User: The target is a cupin from Bacillota, possibly one domain of the full protein.

Target sequence: MSIEPEVTIARKKDGLRLTSSNDVFVVEPLFQTHGSMEFYRGYIQPLGQYFSEAHQHGVIEYVTVMAGRLTVEVDGNTYHLDEHDSIRFRADRSHKYVNPSETLTILHFVISYNNR

Starting antibody Fv: VH: DVQLQESGPSLVKPSQTLSLTCSVTGDSHPPPYSSWIRKFPGNRLEYMGYVNVFFLLSYNPSLKSRISITRDTSKNQYYLDLNSVTTEDTATYYCANFNLDYWGQGTLVTVSA VL: DIVLTQSPATLSVTPGNSVSLSCRASQSIDDRLHWYQQKSHESPRLLIKYAEELESGIPSRFRGRGRGTRFRLSINSVETEDFGMYFCQQNRKTPLTFGGGTKLEIK

Predicted starting complex, target first:
């Protein structure tokens, strides 16, 4: 028996929104696979920032700047990203996202689990 | 495969805090979030809230003043606290993933004097 | 909150017959309506996602239809393992809400 791959579409109009208590950081789940990967669209308000506590051991985070600019602080270091830049880091330590500009920053996140 | 298991007291007195734990296990690392749902006597289901990988929270507004969802990353556990309970909080409590396609077995909590 | 109204509350059927269960939303939820089955002493089980998409492993006798505010779950040739509770659930807007359920029981 042959099993065809499932095609799924995450439409912008259909997404749920998850917000920080101060509404500075917003994410929309796009795709979630049990225990392996999660994809999100994220938004950071102008000049906003969001501190994230360490994720569980072995989590890798990939962030692509889709619009605007992003500064990531992790492991005591600061990394500045322009539009269309991507960063990969071990997310089992605390980190911070900063929008250094006066325009909205739009991001894609990939969260990967089960990494050594 | 991800497995979810609720645990906590089966009996809580009115005005106290109901505290439950969702333990997440499986062949791969479980996702870093869980949803909480409860089923009342009479089969009514209520979505209570969740926490995600970014520690962003979403609570049912009807519970917002009383509910807290937290996690312990070292134990792959998620916690539900519901303050100031009444007999109307008697229900079976479930944890589940965000998409609600994996559910724990559920734990009955009775609120009674 | 978006209210989901399920009807009938109870549906008695002889195995082999077909049934249709209704779920009505208080406002449009597009196709963000999902169907769950819950048997006694079990956790809810996803049957249909996005109104019409059959979840993997669910028998083809289950069929979902609808969009907007009116949705139906059909079961062709009901089998004895199908008896139990059926819930609709929406994820168009927070808070996520469930219908009141339809109990499918043997006649």
């Amino acid at each position: 028996m042959s099993i065809e791959p499932e095609v799924t579409i995450a439409r912008k109009k259909d997404g749920l929104r998850l917000t920080s208590s101060n509404d500075v950081f917003v994410v929309e789940p796009l795709f979630q696979t049990h225990g392996s990967m999660e994809f999100y669209r994220g938004y950071i308000q102008p000049l906003g920032q969001y501190f994230s506590e360490a994720h569980q051991h072995g989590v890798i985070e990939y962030v692509t700047v889709m619009a605007g600019r992003l500064t990531v602080e992790v492991d005591g270091n600061t990394y500045h990203l322009d539009e269309h830049d991507s960063i990969r880091f071990r997310a089992d330590r605390s980190h911070k996202y900063v929008n250094p500009s006066e325009t909205l920053t739009i991001l894609h996140f990939v969260i990967s689990y089960n990494n050594r | 495969d991800v497995q979810l298991q609720e645990s906590g007291p089966s009996l809580v007195k009115p005005s106290q805090t109901l505290s439950l734990t969702c333990s997440v296990t499986g062949d791969s690392h479980p996702p870093p979030y869980s949803s909480w749902i409860r089923k009342f006597p009479g089969n009514r289901l209520e979505y209570m809230g969740y926490v995600n990988v970014f520690f962003l929270l979403s609570y049912n507004p009807s519970l917002k003043s009383r509910i807290s969802i937290t996690r312990d990353t070292s134990k792959n556990q998620y916690y539900l606290d519901l303050n100031s309970v009444t007999t109307e909080d008697t229900a079976t409590y479930y944890c589940a993933n965000f998409n609600l396609d994996y559910w724990g077995q559920g734990t009955l909590v009775t609120v009674s004097a | 909150d978006i209210v989901l109204t399920q009807s009938p509350a109870t549906l008695s059927v002889t195995p082999g017959n077909s049934v249709s269960l209704s779920c009505r939303a208080s406002q449009s939820i597009d196709d963000r309506l999902h169907w769950y089955q819950q048997k006694s002493h079990e956790s809810p089980r996803l049957l249909i996602k996005y109104a019409e998409e059959l979840e993997s492993g669910i028998p083809s006798r289950f069929r979902g239809r609808g969009r907007g505010t009116r949705f139906r779950l059909s079961i062709n040739s009901v089998e004895t393992e199908d008896f139990g509770m059926y819930f609709c659930q929406q994820n168009r807007k927070t808070p996520l809400t469930f219908g009141g359920g339809t109990k499918l029981e043997i006649k």

Where is the site?

Advisor: The VH CDR-H2 loop lies against a largely hydrophobic patch on the target's strands, including F25, V27, Y40 and F109. CDR-H1 reaches Y113 and N114, while VL sits near D14. Binder residues always carry a VH or VL label here, and numbering is sequential along each chain. All structures and binding outcomes are computed, and none has been checked by experiment. Each trial is compared with the template, the best design so far.

User: What happens in the first trial, VH V53T with VL D30Q?

Advisor: Predicted binding is weaker. VH V53 originally nestles against target Y40, H55 and I111, and VL D30 sits near the like-charged D14. Removing that repulsion looks sensible, while threonine brings a hydroxyl into mostly nonpolar surroundings. The variant has no reliable modelled placement, so its contacts are unknown.

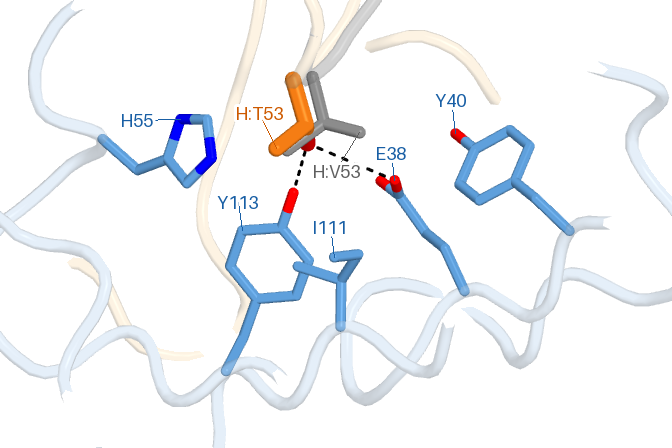
VH V53T near target Y40, H55 and I111, with the old side chain gray, the new one orange and target residues blue. The close-ups each come from a single predicted structure, whose polar contacts are dashed; the text goes by what most predictions agree on, which may be fewer bonds.

User: And VH P32N with VL D30S?

Advisor: Predicted binding is about the same, so the template stays. VH N32 trades proline's contact with target Y113 for a hydrogen bond to E38. VL S30 removes the repulsion with D14 but makes no lasting contact. The gains and losses may cancel.

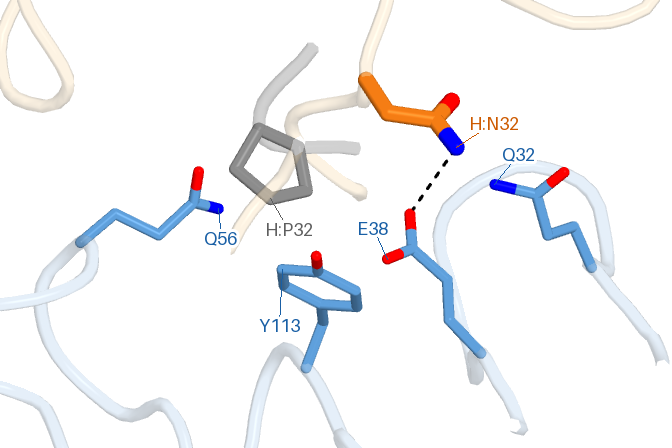
VH P32N with target E38 and Y113.

User: What about VH Y33R with VH V53L?

Advisor: This design is expected to be a weaker binder. VH Y33 has no stable target contact to lose, whereas leucine changes the shape that fits against Y40, H55 and I111. The complex is too uncertain to blame either swap.

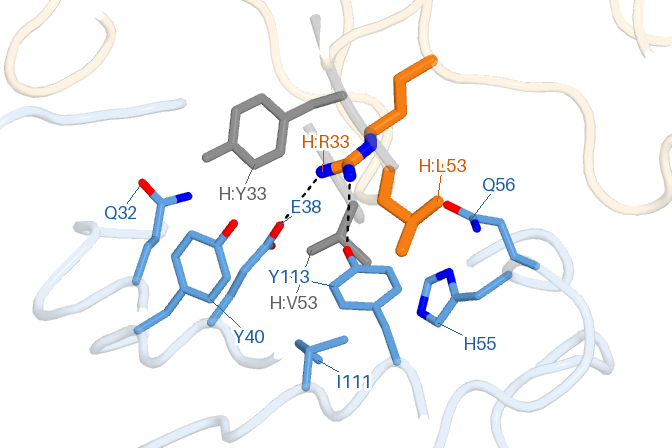
VH V53L and Y33R with target Q32, E38, Y40 and H55.

User: Suppose VH Y33R comes with VH F54Q?

Advisor: That pair is predicted to weaken binding, with no dependable docking. In the template, the VH F54 ring rests among target F25, V27, Y40, Y97, F109 and I111. A polar glutamine would plausibly fill that hydrophobic pocket poorly.

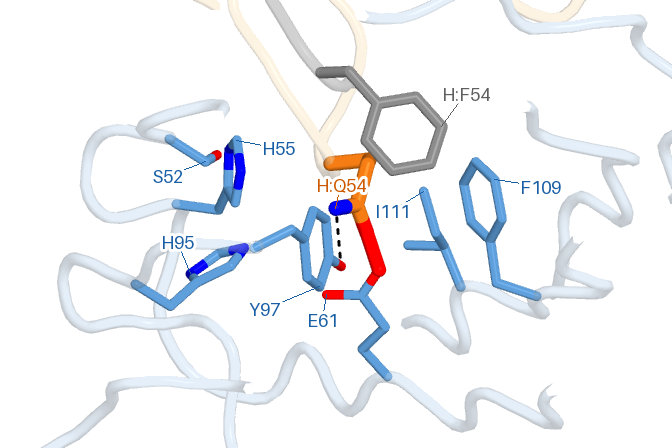
VH F54Q with target Y97, F109 and I111.

User: How do VH H29S, V53Y and F54K fare together?

Advisor: They are expected to hurt. Serine shortens the side chain touching target N114, tyrosine enlarges VH position 53, and lysine replaces the pocket's ring with a charge. Burying that charge could be costly, but the placement is uncertain and the effects cannot be separated.

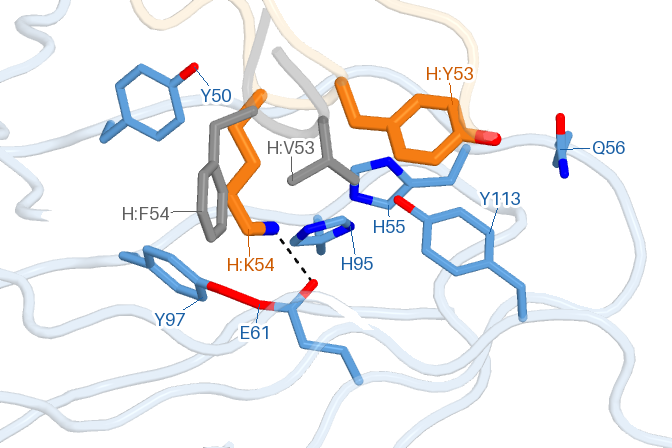
VH F54K and V53Y with target H55, E61 and Y97.

User: What does VH Y33K with VL R32I do?

Advisor: The variant is predicted to bind more weakly. VL R32 touches target D14 and hydrogen-bonds to its backbone, which an isoleucine side chain cannot do. No trustworthy complex shows what VH K33 contributes. The starting design remains the template.

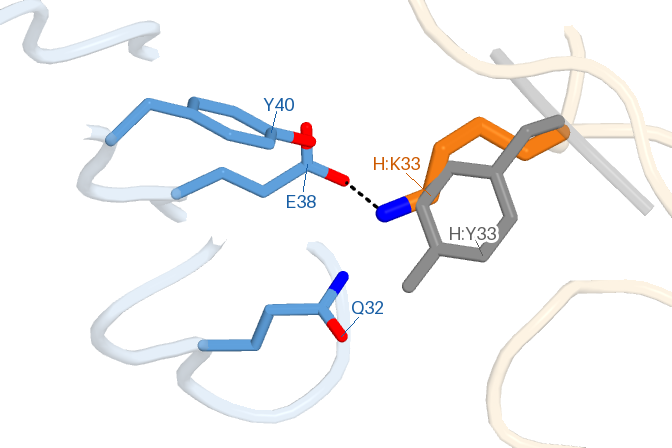
VH Y33K with target Q32, E38 and Y40.

User: And a trial of VH V53Y with VL K93G?

Advisor: Predicted binding is far stronger, and this becomes the template. VH Y53 keeps valine's neighbours, target Y40, H55 and I111, extends to V59 and E61, and hydrogen-bonds with H55 and E61. A long ring with a polar tip seems to suit this mixed surface.

VL G93 gives up only a glancing contact with L16. Meanwhile VL R92 gains a salt bridge to D14, as VL R32 loses its hydrogen bond there and the VL D30 repulsion disappears. Neither swap is isolated, but the earlier loss with VH V53Y probably reflects its companions.

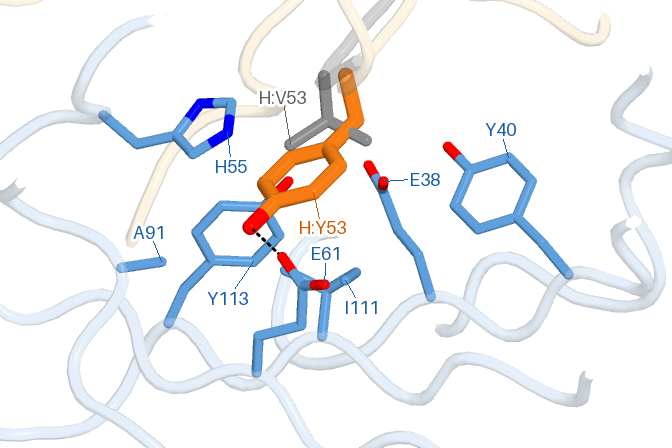
VH V53Y with target Y40, H55, E61 and I111.

User: What comes of VH P30G with VH L57T?

Advisor: The design is predicted to bind more tightly, and both swaps carry forward. Neither touches much: VH G30 brushes target G35, as proline does, plus Q56 and Y113, and VH position 57 still grazes L18. However, VH P31 gains contact with E38 and Y113, and VH Y50 with L16, though VH R71 loses a hydrogen bond to H55. Glycine's flexibility may let CDR-H1 settle closer.

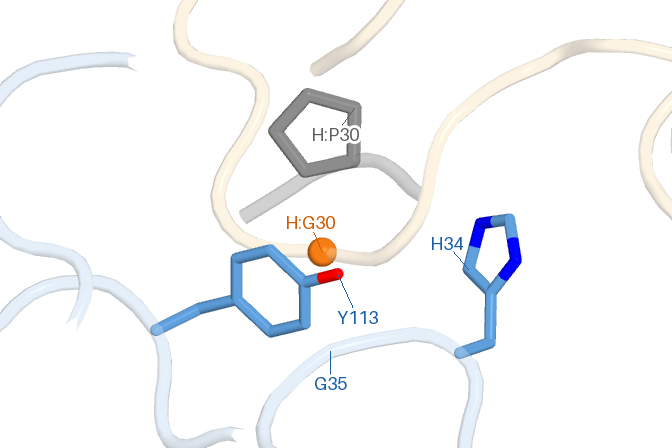
VH P30G with target H34, G35 and Y113.

User: How about VH F54Y, VH F98I and VL T94V?

Advisor: The combination is expected to hurt. VH Y54 keeps the ring's contacts and adds a hydrogen bond to target E61, VH I98 still meets Q32, and VL V94 sits more firmly against L16. These contacts do not explain the loss, though burying another hydroxyl may carry a cost.

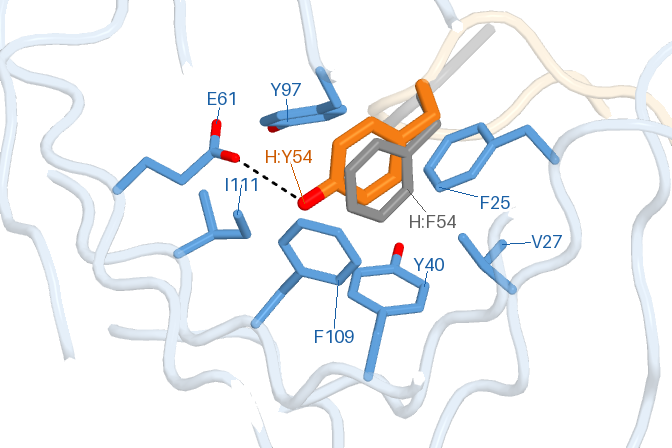
VH F54Y with target F25, Y40, E61 and F109.

User: And VH P31V with VH F55G?

Advisor: Predicted binding is essentially unchanged, and the swaps are not kept. VH V31 holds target Y113 and trades E38 for G35. VH G55 loses phenylalanine's contacts with E53 and H55, while VH N76 gains a hydrogen bond to Q56, perhaps compensating.

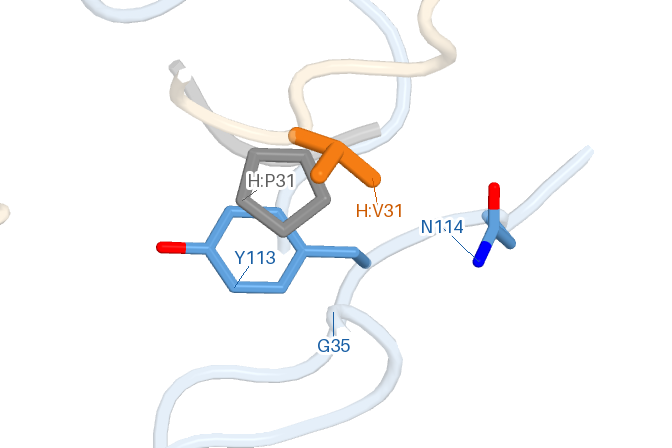
VH P31V with target G35, Y113 and N114, the old binder overlaid on the new pose.

User: What about VH H29Y, VH Y33R and VL N91D?

Advisor: The set is expected to make little difference, so the template stays. Unlike the tyrosine it replaces, VH R33 reaches target Q32 and forms a salt bridge with E38. VH Y29 still touches N114 but loses histidine's hydrogen bond, possibly offsetting that gain. VL position 91 makes no consistent contact either way.

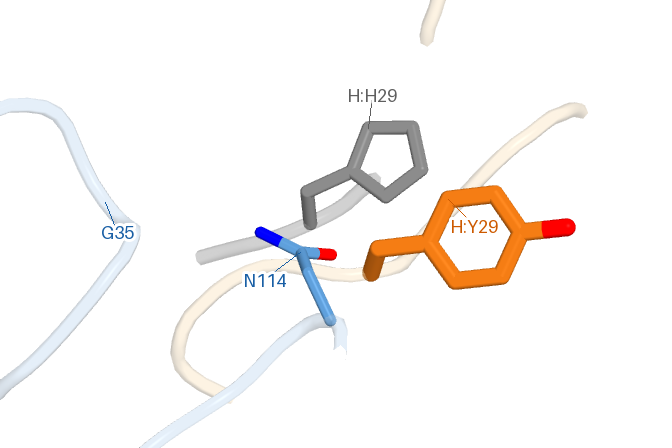
VH H29Y with target G35 and N114.

User: And VH H29Y and Y33R with VL L96F?

Advisor: This set is predicted to strengthen binding and becomes the template. VL F96 reaches target L16, which the smaller leucine does not, although VH Y50 and S58 lose their contacts there. VH Y29 lies against N114 and R116, and VH R33 pairs with E38 and hydrogen-bonds to Q32.

Only the VL swaps distinguish this trial from the previous one, suggesting that VL L96F helps, VL N91D hurts, or both. The earlier losses with VH Y33R may owe more to its partner swaps.

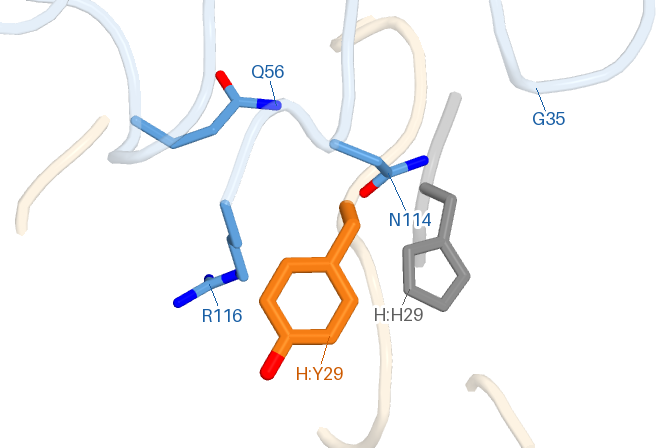
VH H29Y with target N114 and R116.

User: What do VH S28P, F54H and F55G give?

Advisor: The result is expected to be a weaker binder. VH H54, smaller and more polar than phenylalanine, loses target V27, and VH G55 loses E53 and H55. VH position 28 only skims Q56 before and after. CDR-H2 gains contacts with T19 and V26, but VH P31 loses G35, E38 and Y113, suggesting that the binder shifts.

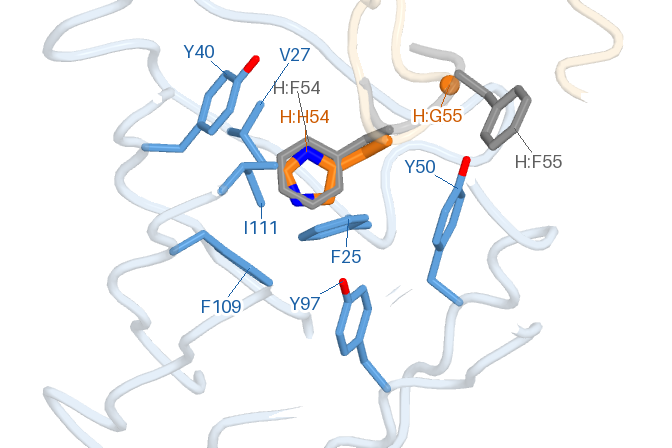
VH F54H and F55G with target F25, V27, Y40 and F109.

User: What if VH F54H comes with VL R92K?

Advisor: Predicted binding is far weaker, with no credible placement. Both the hydrophobic pocket and the salt bridge to target D14 are at stake. Lysine keeps the charge but has less reach and fewer hydrogen-bond donors than arginine. Either swap could contribute.

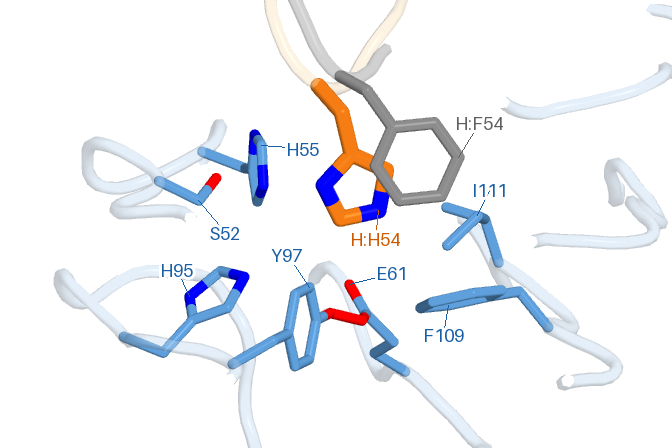
VH F54H with target Y97, F109 and I111.

User: And VH F54H with just VH F55G?

Advisor: This variant is predicted to bind far more weakly. VH H54 keeps target F25, Y40 and the backbone hydrogen bond to Y50, but loses V27, Y97 and F109. VH G55 again gives up E53 and H55. Since VH F55G is tolerated alongside VH P31V, histidine is the likelier cause. Including VH S28P appears to soften the loss, though its faint contact does not explain why.

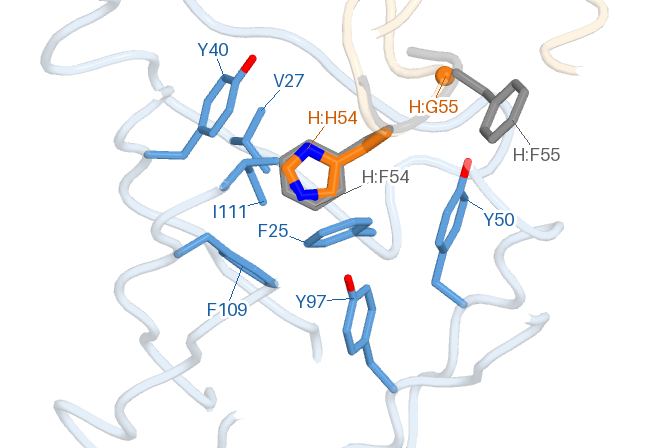
VH F54H and F55G with target F25, V27, Y97 and F109.

User: Which design is best overall?

Advisor: The one carrying VH H29Y, P30G, Y33R, V53Y and L57T, with VL K93G and L96F. It is predicted to bind far more tightly than the start, with a confidently modelled interface.

Final design: VH: DVQLQESGPSLVKPSQTLSLTCSVTGDSYGPPRSSWIRKFPGNRLEYMGYVNYFFLTSYNPSLKSRISITRDTSKNQYYLDLNSVTTEDTATYYCANFNLDYWGQGTLVTVSA VL: DIVLTQSPATLSVTPGNSVSLSCRASQSIDDRLHWYQQKSHESPRLLIKYAEELESGIPSRFRGRGRGTRFRLSINSVETEDFGMYFCQQNRGTPFTFGGGTKLEIK

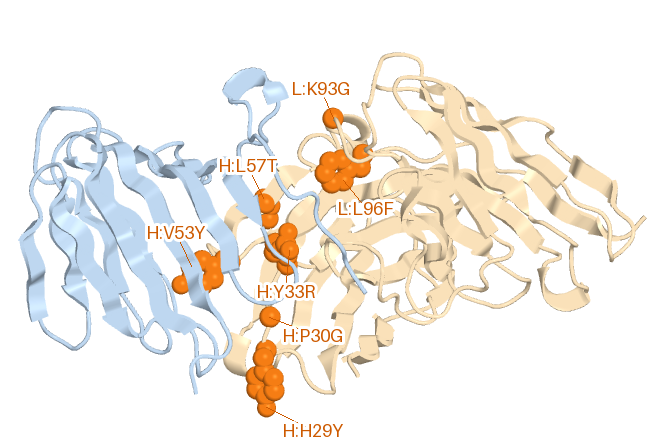
The whole final complex, with the target pale blue, the binder pale orange and side chains that differ from the start as orange spheres.

User: What does this target want from a binder?

Advisor: The predictions favor an interface centred on CDR-H2. VH F54 fills the pocket of target F25, V27, Y40, Y97 and F109, flanked by VH L56, which stays unchanged throughout. VH Y53 combines a ring with hydrogen bonding to H55 and E61.

Around that core, they favor arginines at VH 33 and VL 92, facing acidic E38 and D14, and aromatic rings at VH 29 and VL 96, against N114 and L16. A flexible glycine at VH 30 may also help. These preferences are inferred from swaps made in combination.

Above all, the predictions argue against polar or charged replacements for VH F54: every design with glutamine, lysine, histidine or even tyrosine there is expected to bind more weakly. Threonine or leucine at VH 53, and replacing VL R32 or R92, also warrant caution.